# Design review: a minibinder against a Pseudoclavibacter Htaa domain-containing protein

The starting design is a helical minibinder of 83 residues that rests mainly through its fourth helix on the target, an Htaa domain-containing protein from Pseudoclavibacter.

Target sequence: MELWRGELRWPIKSSFVEYVRRSGGDVHMQGGAFVDDEEFGYPRGVADSAWLAGDAPVGSASFVGAVRLTGHGGMLDVTFRNPQLVFDGEDARLVVQGLDGAPIDFASCEIGTPLVRDDVAEWLGVRVILTPAGSQVFNGMYRPYSEMDSLNFTLALGRAQSPREERA

Starting design: MSKKARKLKKIFKELLEEQDKEKFKKELEELFKEWLKEEGLEALLKQIDEIADELYEEFGDPASFVKGMMRRFAKKLKKKLGL

A model of the two together, with the target as the first chain:
């Protein structure tokens, strides 16, 4: 039985995505990534180590899928694959997967306190600040330490014991 | 501004004005090949960045996107040529 584990929601950079679409380019989602209300979504992967210590997430949360933006006959070609949040106290690092599968330390994130409802913790408005490596994923379109669109993410806290299991 | 830099700025502006981006590839390749051989990748990337910064005042975000396209093309060309 699989449980909903959470997701990462992120427009990446709306002005860039709009440029790609308006110029006749392509925005392609694969591997479970999706788009909803102009926001890309990445479902949580099954192989991560995140848990909550109080309100603070610990370890890393892995998300799966890829968003690829192309245009101008291939002169423009950028991919954001398998994002991972690596937690470090009040901060997190956003890591994406490069072309050869190698991790890229893409951005620094400032995380706040989650909103907890039922079995889900939700972080809203997480700031995303490019590293130099993150700037290179964009081929330098944005300088190091530029701010991208903020992201939201959710983590499932677990599943409550159902009454059905007690009533055998 | 050098002859190479003036030619690059002209191509940059033509790309910003929504010209067919494919048609400039050969001209750009010839220019970048000479630049790479004479001054190296870092000098070329610096010049691309400087032109993009100058043109950003006039053209906004599209200047940054053309910068990215040109930087990617320069890096791929250097790798292709073994430089």
């Amino acid at each position: 039985m699989e449980l909903w584990r959470g997701e990462l929601r992120w427009p990446i950079k709306s002005s860039f995505v709009e440029y790609v679409r308006r110029s006749g380019g392509d925005v392609h989602m694969q591997g479970g990534a999706f788009v909803d209300d102009e926001e890309f979504g990445y479902p949580r992967g099954v192989a991560d180590s995140a848990w909550l210590a109080g309100d603070a997430p610990v370890g890393s949360a892995s998300f799966v899928g890829a968003v690829r933006l192309t245009g101008h006959g291939g002169m423009l070609d950028v991919t954001f694959r398998n994002p991972q949040l690596v937690f470090d106290g009040e901060d997190a690092r956003l890591v994406v997967q490069g072309l050869d599968g190698a991790p890229i330390d893409f951005a620094s994130c400032e995380i706040g306190t989650p909103l907890v409802r039922d079995d889900v913790a939700e972080w809203l408005g997480v700031r995303v600040i490019l590293t130099p490596a993150g700037s290179q994923v964009f081929n330098g379109m944005y300088r190091p330490y530029s701010e991208m669109d903020s992201l939201n993410f959710t983590l499932a806290l677990g599943r409550a014991q159902s009454p059905r299991e007690e009533r055998a | 501004m050098s002859k190479k830099a003036r030619k690059l700025k002209k191509i940059f502006k033509e790309l910003l004005e929504e010209q067919d981006k494919e048609k400039f590839k050969k001209e750009l390749e010839e220019l970048f090949k000479e630049w790479l051989k004479e001054e190296g990748l870092e000098a070329l990337l610096k010049q691309i960045d400087e032109i993009a910064d100058e043109l950003y005042e006039e053209f906004g975000d599209p200047a940054s996107f053309v910068k990215g396209m040109m930087r990617r093309f320069a890096k791929k060309l250097k790798k292709k040529l073994g430089l």

On binder helix 4, Phe65 lies against target Phe16, Tyr19 and Met141, and Met69 against target His72, Met75 and Leu76. Binder Arg72 forms a salt bridge with target Asp77, hydrogen-bonds to the backbone of target Gly74 and leans on target Asn139. Binder Lys67 and Arg71 hydrogen-bond to the target backbone at Gly140 and Asn139 respectively, and binder Lys75 bonds to target Gln136. From helix 2, Lys21 touches target His72, and from helix 3, Asp53 pairs with target Arg143.

All structures and outcomes here are computed predictions, and no binding was measured. Each round mutates the reference, meaning the highest-ranked binder so far.

## Helix 4 and the edge of helix 2

Round 1 combines Phe65 to His with Arg72 to Glu, and the variant ranks far lower. It cannot be placed reliably on the target, so any explanation rests on the old contacts. Histidine is probably too polar for a hydrophobic patch, and glutamate would face the like charge of target Asp77, but their effects cannot be separated.

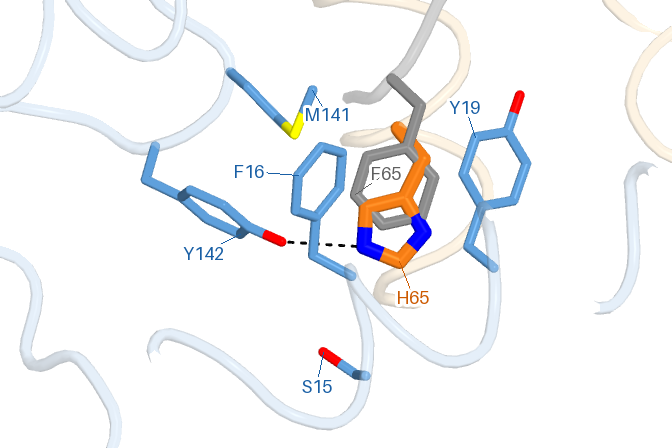
Phe65 to His, with the old side chain in gray, the new one in orange, and target residues including Phe16, Tyr19 and Met141 in blue. In every panel, a dashed line is a polar contact in that particular model; a bond that most other predictions lack is treated as absent in the text.

In round 2, Met69 to Phe alone ranks far lower. No dependable binding mode emerges. A flexible methionine plausibly fits among target His72, Met75 and Leu76 in a way that a rigid ring cannot.

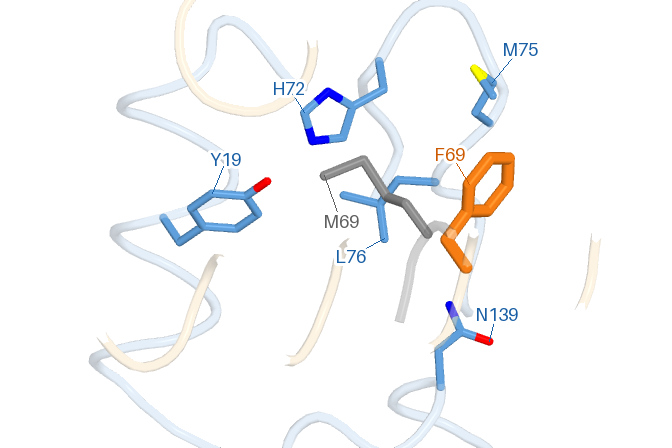
Met69 to Phe beside target His72, Met75 and Leu76.

Arg71 to Lys with Arg72 to Ile, in round 3, also ranks far lower, with its placement uncertain. Lysine keeps the charge but may miss the backbone of target Asn139, while isoleucine can supply neither the salt bridge nor the hydrogen bond of binder Arg72.

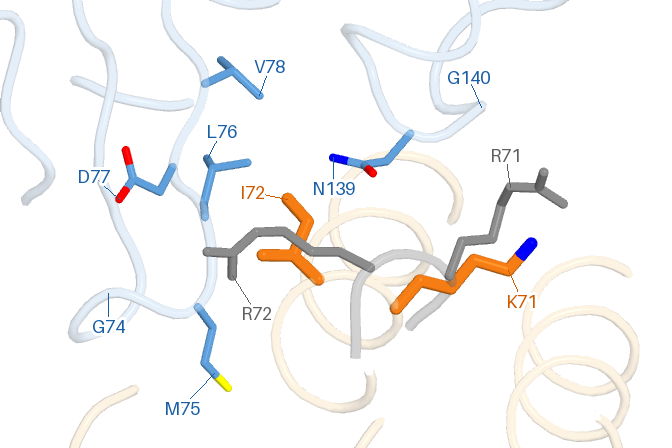
Arg71 to Lys and Arg72 to Ile near target Gly74, Asp77 and Asn139.

Round 4 changes Lys21 to Asp on helix 2, and the design falls far down the ranking. A long, positive side chain beside target His72 becomes short and negative. With no trustworthy model of the complex, that old contact does not explain so large a drop.

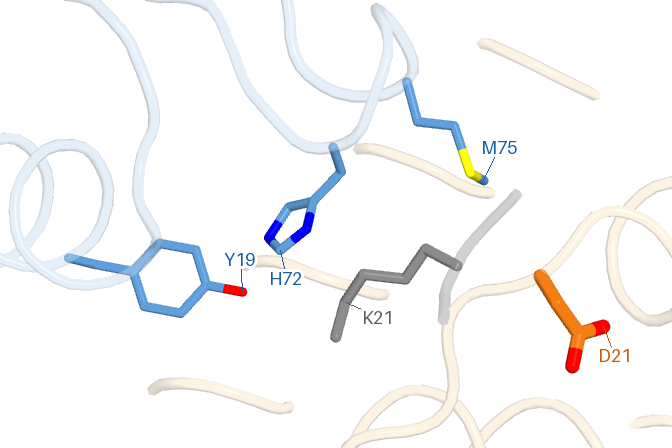
Lys21 to Asp, with the variant laid onto the reference pose, near target Tyr19, His72 and Met75.

Round 5 returns to helix 4 with Gly68 to Asn and Lys75 to Arg, ranking far lower. The docking is again unresolved. Binder Gly68 only grazes target Phe138, Asn139 and Met141, yet there may be little room for a side chain there. Arginine could also disturb the bond to target Gln136.

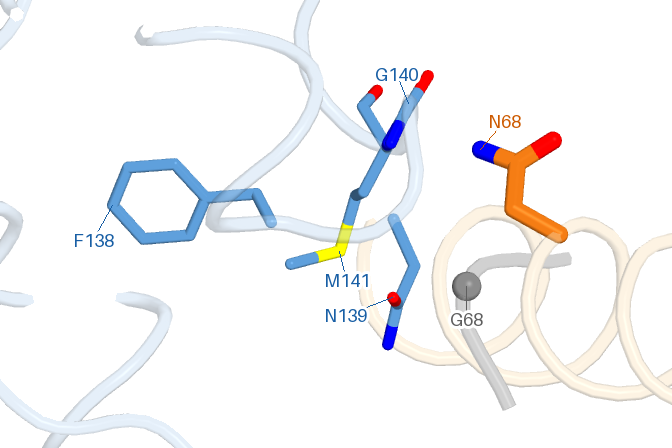
Gly68 to Asn facing target Phe138, Asn139, Gly140 and Met141.

A far lower rank also follows Ser64 to Ile in round 6. This helix 4 serine just brushes target Met141, and a bulky, branched replacement may crowd the approach, though the variant's position is too uncertain to tell. The starting design remains the reference.

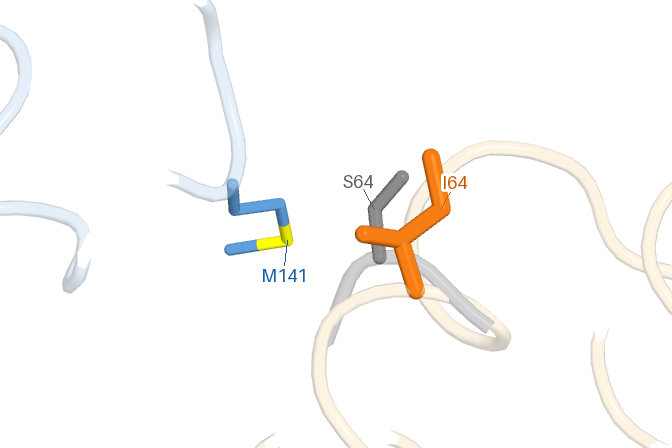
Ser64 to Ile next to target Met141.

## The target loops around His72 and Gly140

Round 7 pairs Lys21 to Asp with Arg72 to Gly and ranks higher, so both mutations carry forward. Binder Asp21 stays against target His72 and now hydrogen-bonds to it. Binder Gly72 gives up arginine's bonds to target Gly74 and Asp77 and scarcely reaches target Asn139.

Elsewhere, binder Lys25 gains a bond to the backbone of target Gly73, binder Arg71 and Phe73 settle against target Asn139 and Met75 respectively, and binder Lys67 leaves target Met141. Since Asp21 alone ranks far lower, its effect appears to depend on context, perhaps on a small shift in how the binder sits. Gly72 is untested alone.

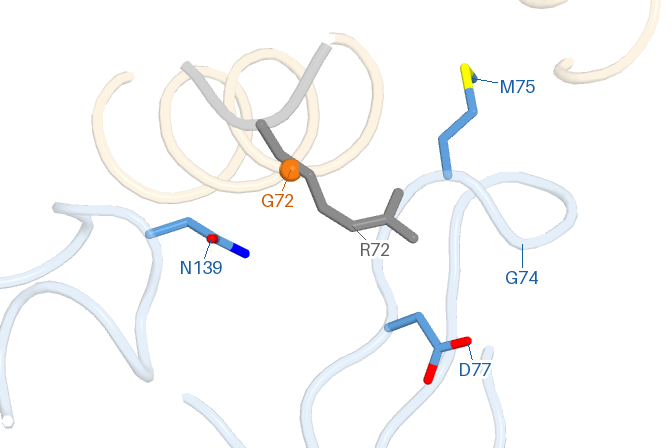
Arg72 to Gly near target Gly74, Met75, Asp77 and Asn139.

In round 8, Lys25 to His and Lys67 to Leu rank lower than the new reference. His25 on helix 2 still touches target Met75 but loses the bond to target Gly73, and Leu67 on helix 4 cannot bond to target Gly140. A long lysine is well suited to reaching a loop's backbone carbonyl, and either loss could matter.

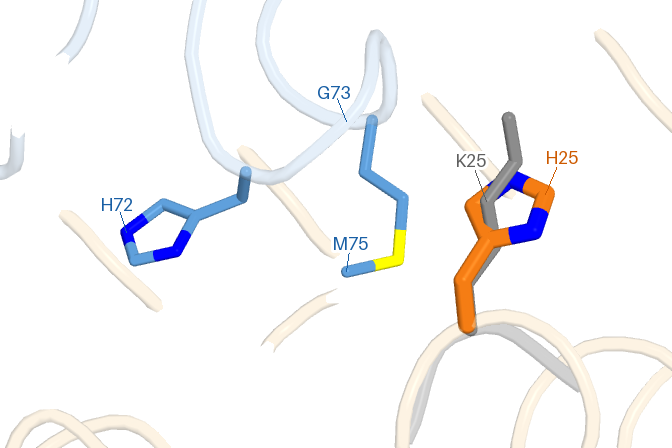
Lys25 to His beside target His72, Gly73 and Met75.

Round 9, Arg71 to Gly with Lys75 to Gln, ranks lower too. Binder Gly71 makes no lasting contact and Gln75 only skims target Asn139, so the hydrogen bonds to target Asn139 and Gln136 are gone. Glycine may also loosen helix 4.

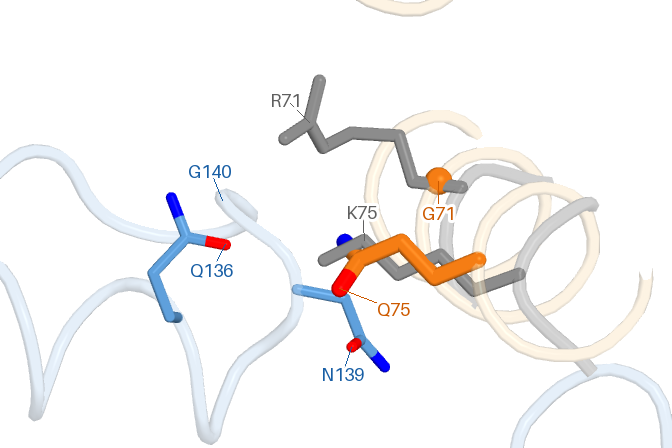
Arg71 to Gly and Lys75 to Gln opposite target Gln136, Asn139 and Gly140.

Leu28 to Phe on helix 2 and Lys67 to Glu lower the rank in round 10. Neither new side chain holds a target contact, whereas leucine lightly met target Met75 and lysine bonded to target Gly140. Glutamate could add to the negative charge already near this loop from binder Asp53, though that is conjecture. Binder Asp21 and Phe24 gain contact with target Met75, but helix 4 loses its links from Arg71 to target Asn139 and from Lys76 to target Asp77, which may outweigh the gain.

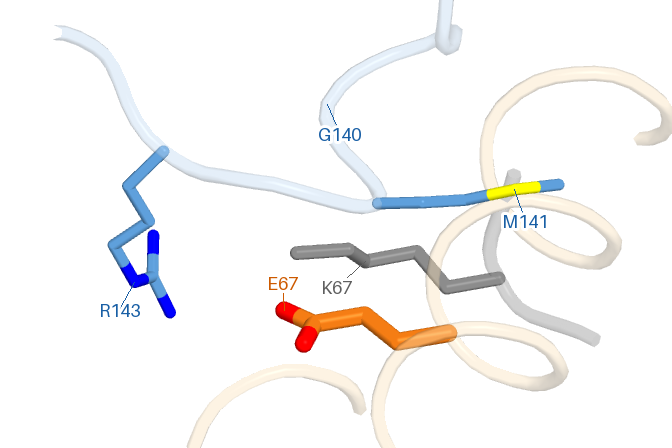
Lys67 to Glu near target Gly140, Met141 and Arg143.

## The hydrophobic face of helix 4

Round 11 introduces Phe65 to Ile and Phe73 to Arg, and the result ranks lower. Binder Ile65 keeps target Phe16, Tyr19 and Met141 but misses target Tyr142, which the phenylalanine reaches in the reference. The ring may therefore fill this patch better. Binder Arg73 still lies against target Met75, while the salt bridge from binder Lys76 disappears.

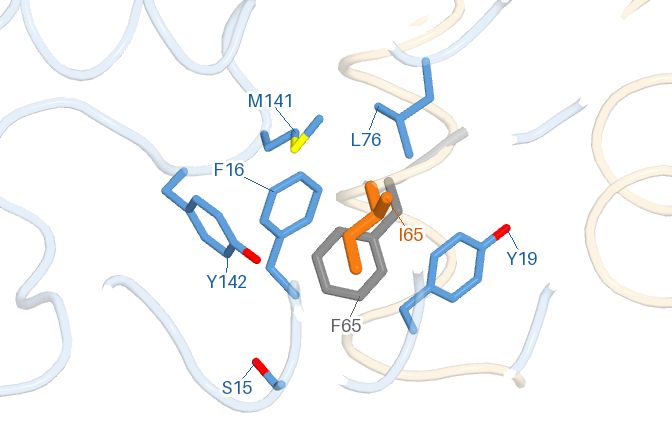
Phe65 to Ile among target Phe16, Tyr19, Met141 and Tyr142.

## Helices 1 and 2 beside target His72

In round 12, Leu15 to Phe ranks higher and becomes the reference. From helix 1, leucine hardly reaches target His72, whereas the larger ring rests against it. Binder Asp21 and Phe24 also close on target Met75, and binder Lys25 on target Gly73. This snugger fit around the loop seems to outweigh the packing lost at binder Arg71 and Phe73 and the salt bridge lost at binder Lys76.

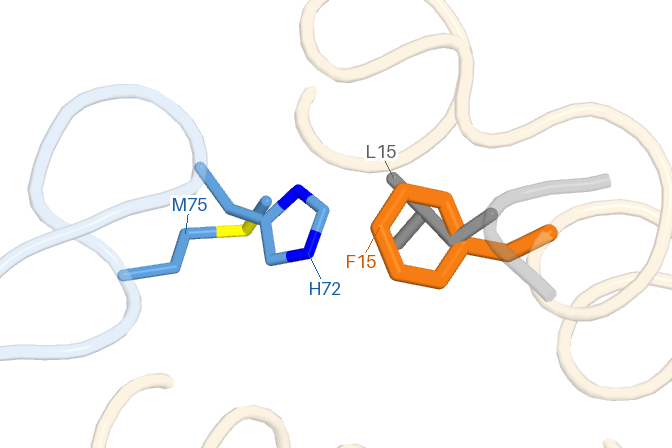
Leu15 to Phe beside target His72 and Met75.

Asp21 to Glu with Met69 to Phe ranks far lower in round 13. The longer Glu21 bonds to the backbone of target Gly73 instead of to target His72, and binder Lys25 loses its hold on that glycine. Binder Phe69 retains only target Met75, and binder Lys75 loses its bond to target Gln136. Round 2 makes Phe69 a likely contributor, without clearing Glu21.

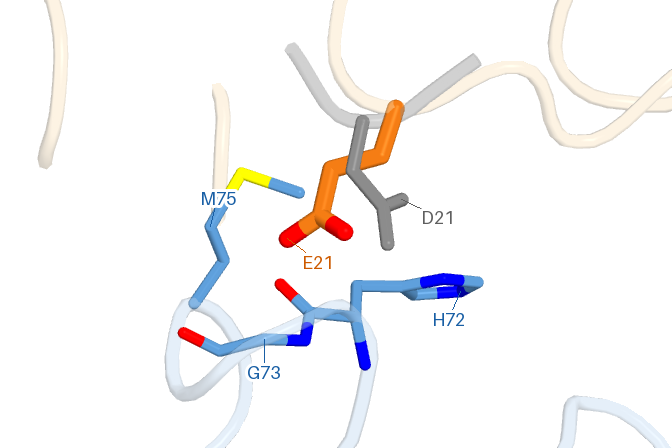
Asp21 to Glu near target His72, Gly73 and Met75.

Round 14 brings Phe15 to Tyr and Lys67 to Tyr, and ranks far below the reference. Binder Tyr15 trades packing against target His72 for a hydrogen bond, while Tyr67 makes the opposite trade at target Gly140. Contacts from binder Asp21, Lys25 and Pro62 to target Met75, Gly73 and Tyr19 also diminish. Each site may prefer its earlier kind of interaction.

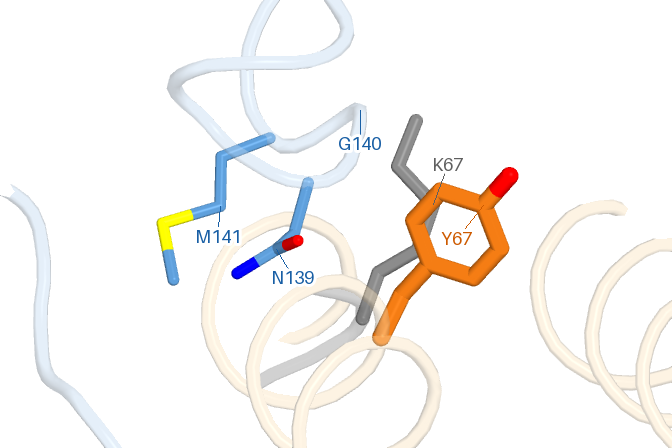
Lys67 to Tyr alongside target Asn139, Gly140 and Met141.

## The polar flanks of helix 4

Round 15 combines Asp61 to Glu with Gly72 to Arg; the design ranks higher, and both are kept. Binder Asp61 only just meets target Ser15, but glutamate, one carbon longer, hydrogen-bonds to target Ser15 and Tyr142. Binder Arg72 recovers its contacts with target Gly74, Asp77 and Asn139, so it can coexist with binder Asp21 in this setting. Either mutation or both may account for the rise.

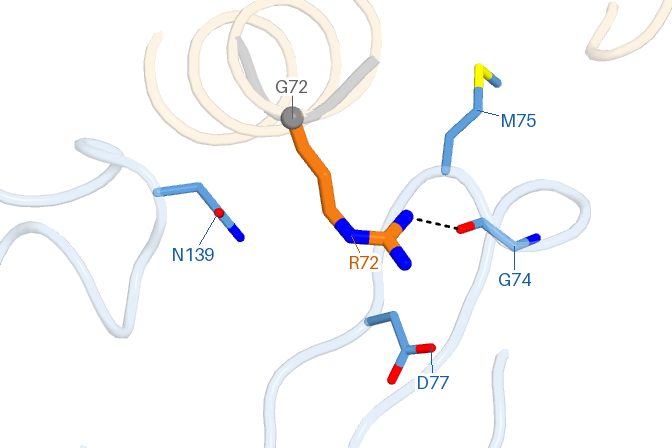
Gly72 to Arg near target Gly74, Met75, Asp77 and Asn139.

## The whole interface

The round 15 design is the best overall and ranks far higher than the start, with a confidently predicted interface. Its net mutations are Leu15 to Phe, Lys21 to Asp and Asp61 to Glu.

Final design: MSKKARKLKKIFKEFLEEQDDEKFKKELEELFKEWLKEEGLEALLKQIDEIADELYEEFGEPASFVKGMMRRFAKKLKKKLGL

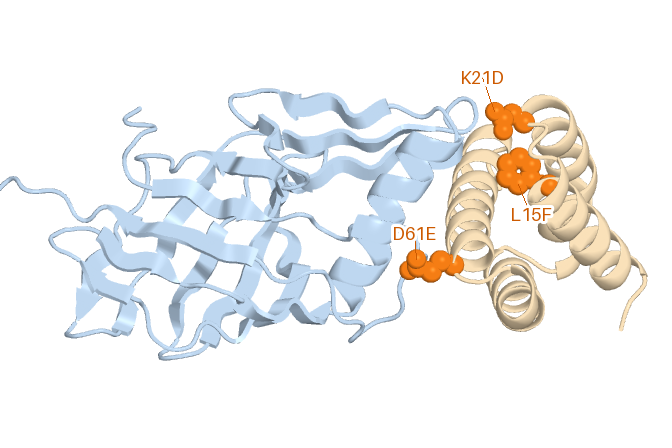
The final complex, with the target in pale blue, the binder in pale orange and side chains that differ from the start as orange spheres.

The predictions favor a hydrophobic center on binder helix 4: an aromatic Phe65 for target Phe16, Tyr19, Met141 and Tyr142, and a flexible Met69 for target His72, Met75 and Leu76. Around it they favor long polar side chains, with Glu61 reaching target Ser15 and Tyr142, Arg72 pairing with target Asp77, and Lys67, Arg71 and Lys75 donating hydrogen bonds. Binder Asp53 pairs with target Arg143 but is never varied. At the target's His72 loop, the preferred binder set is Phe15, Asp21 and Lys25, though Asp21 is favored only in combination.

The single mutations argue against a ring at binder position 69 and a bulky, branched residue at 64. Paired mutations argue, less decisively, against enlarging Gly68, replacing Phe65 with a smaller or polar residue, and removing the donors that reach the target backbone from positions 25, 67 and 71.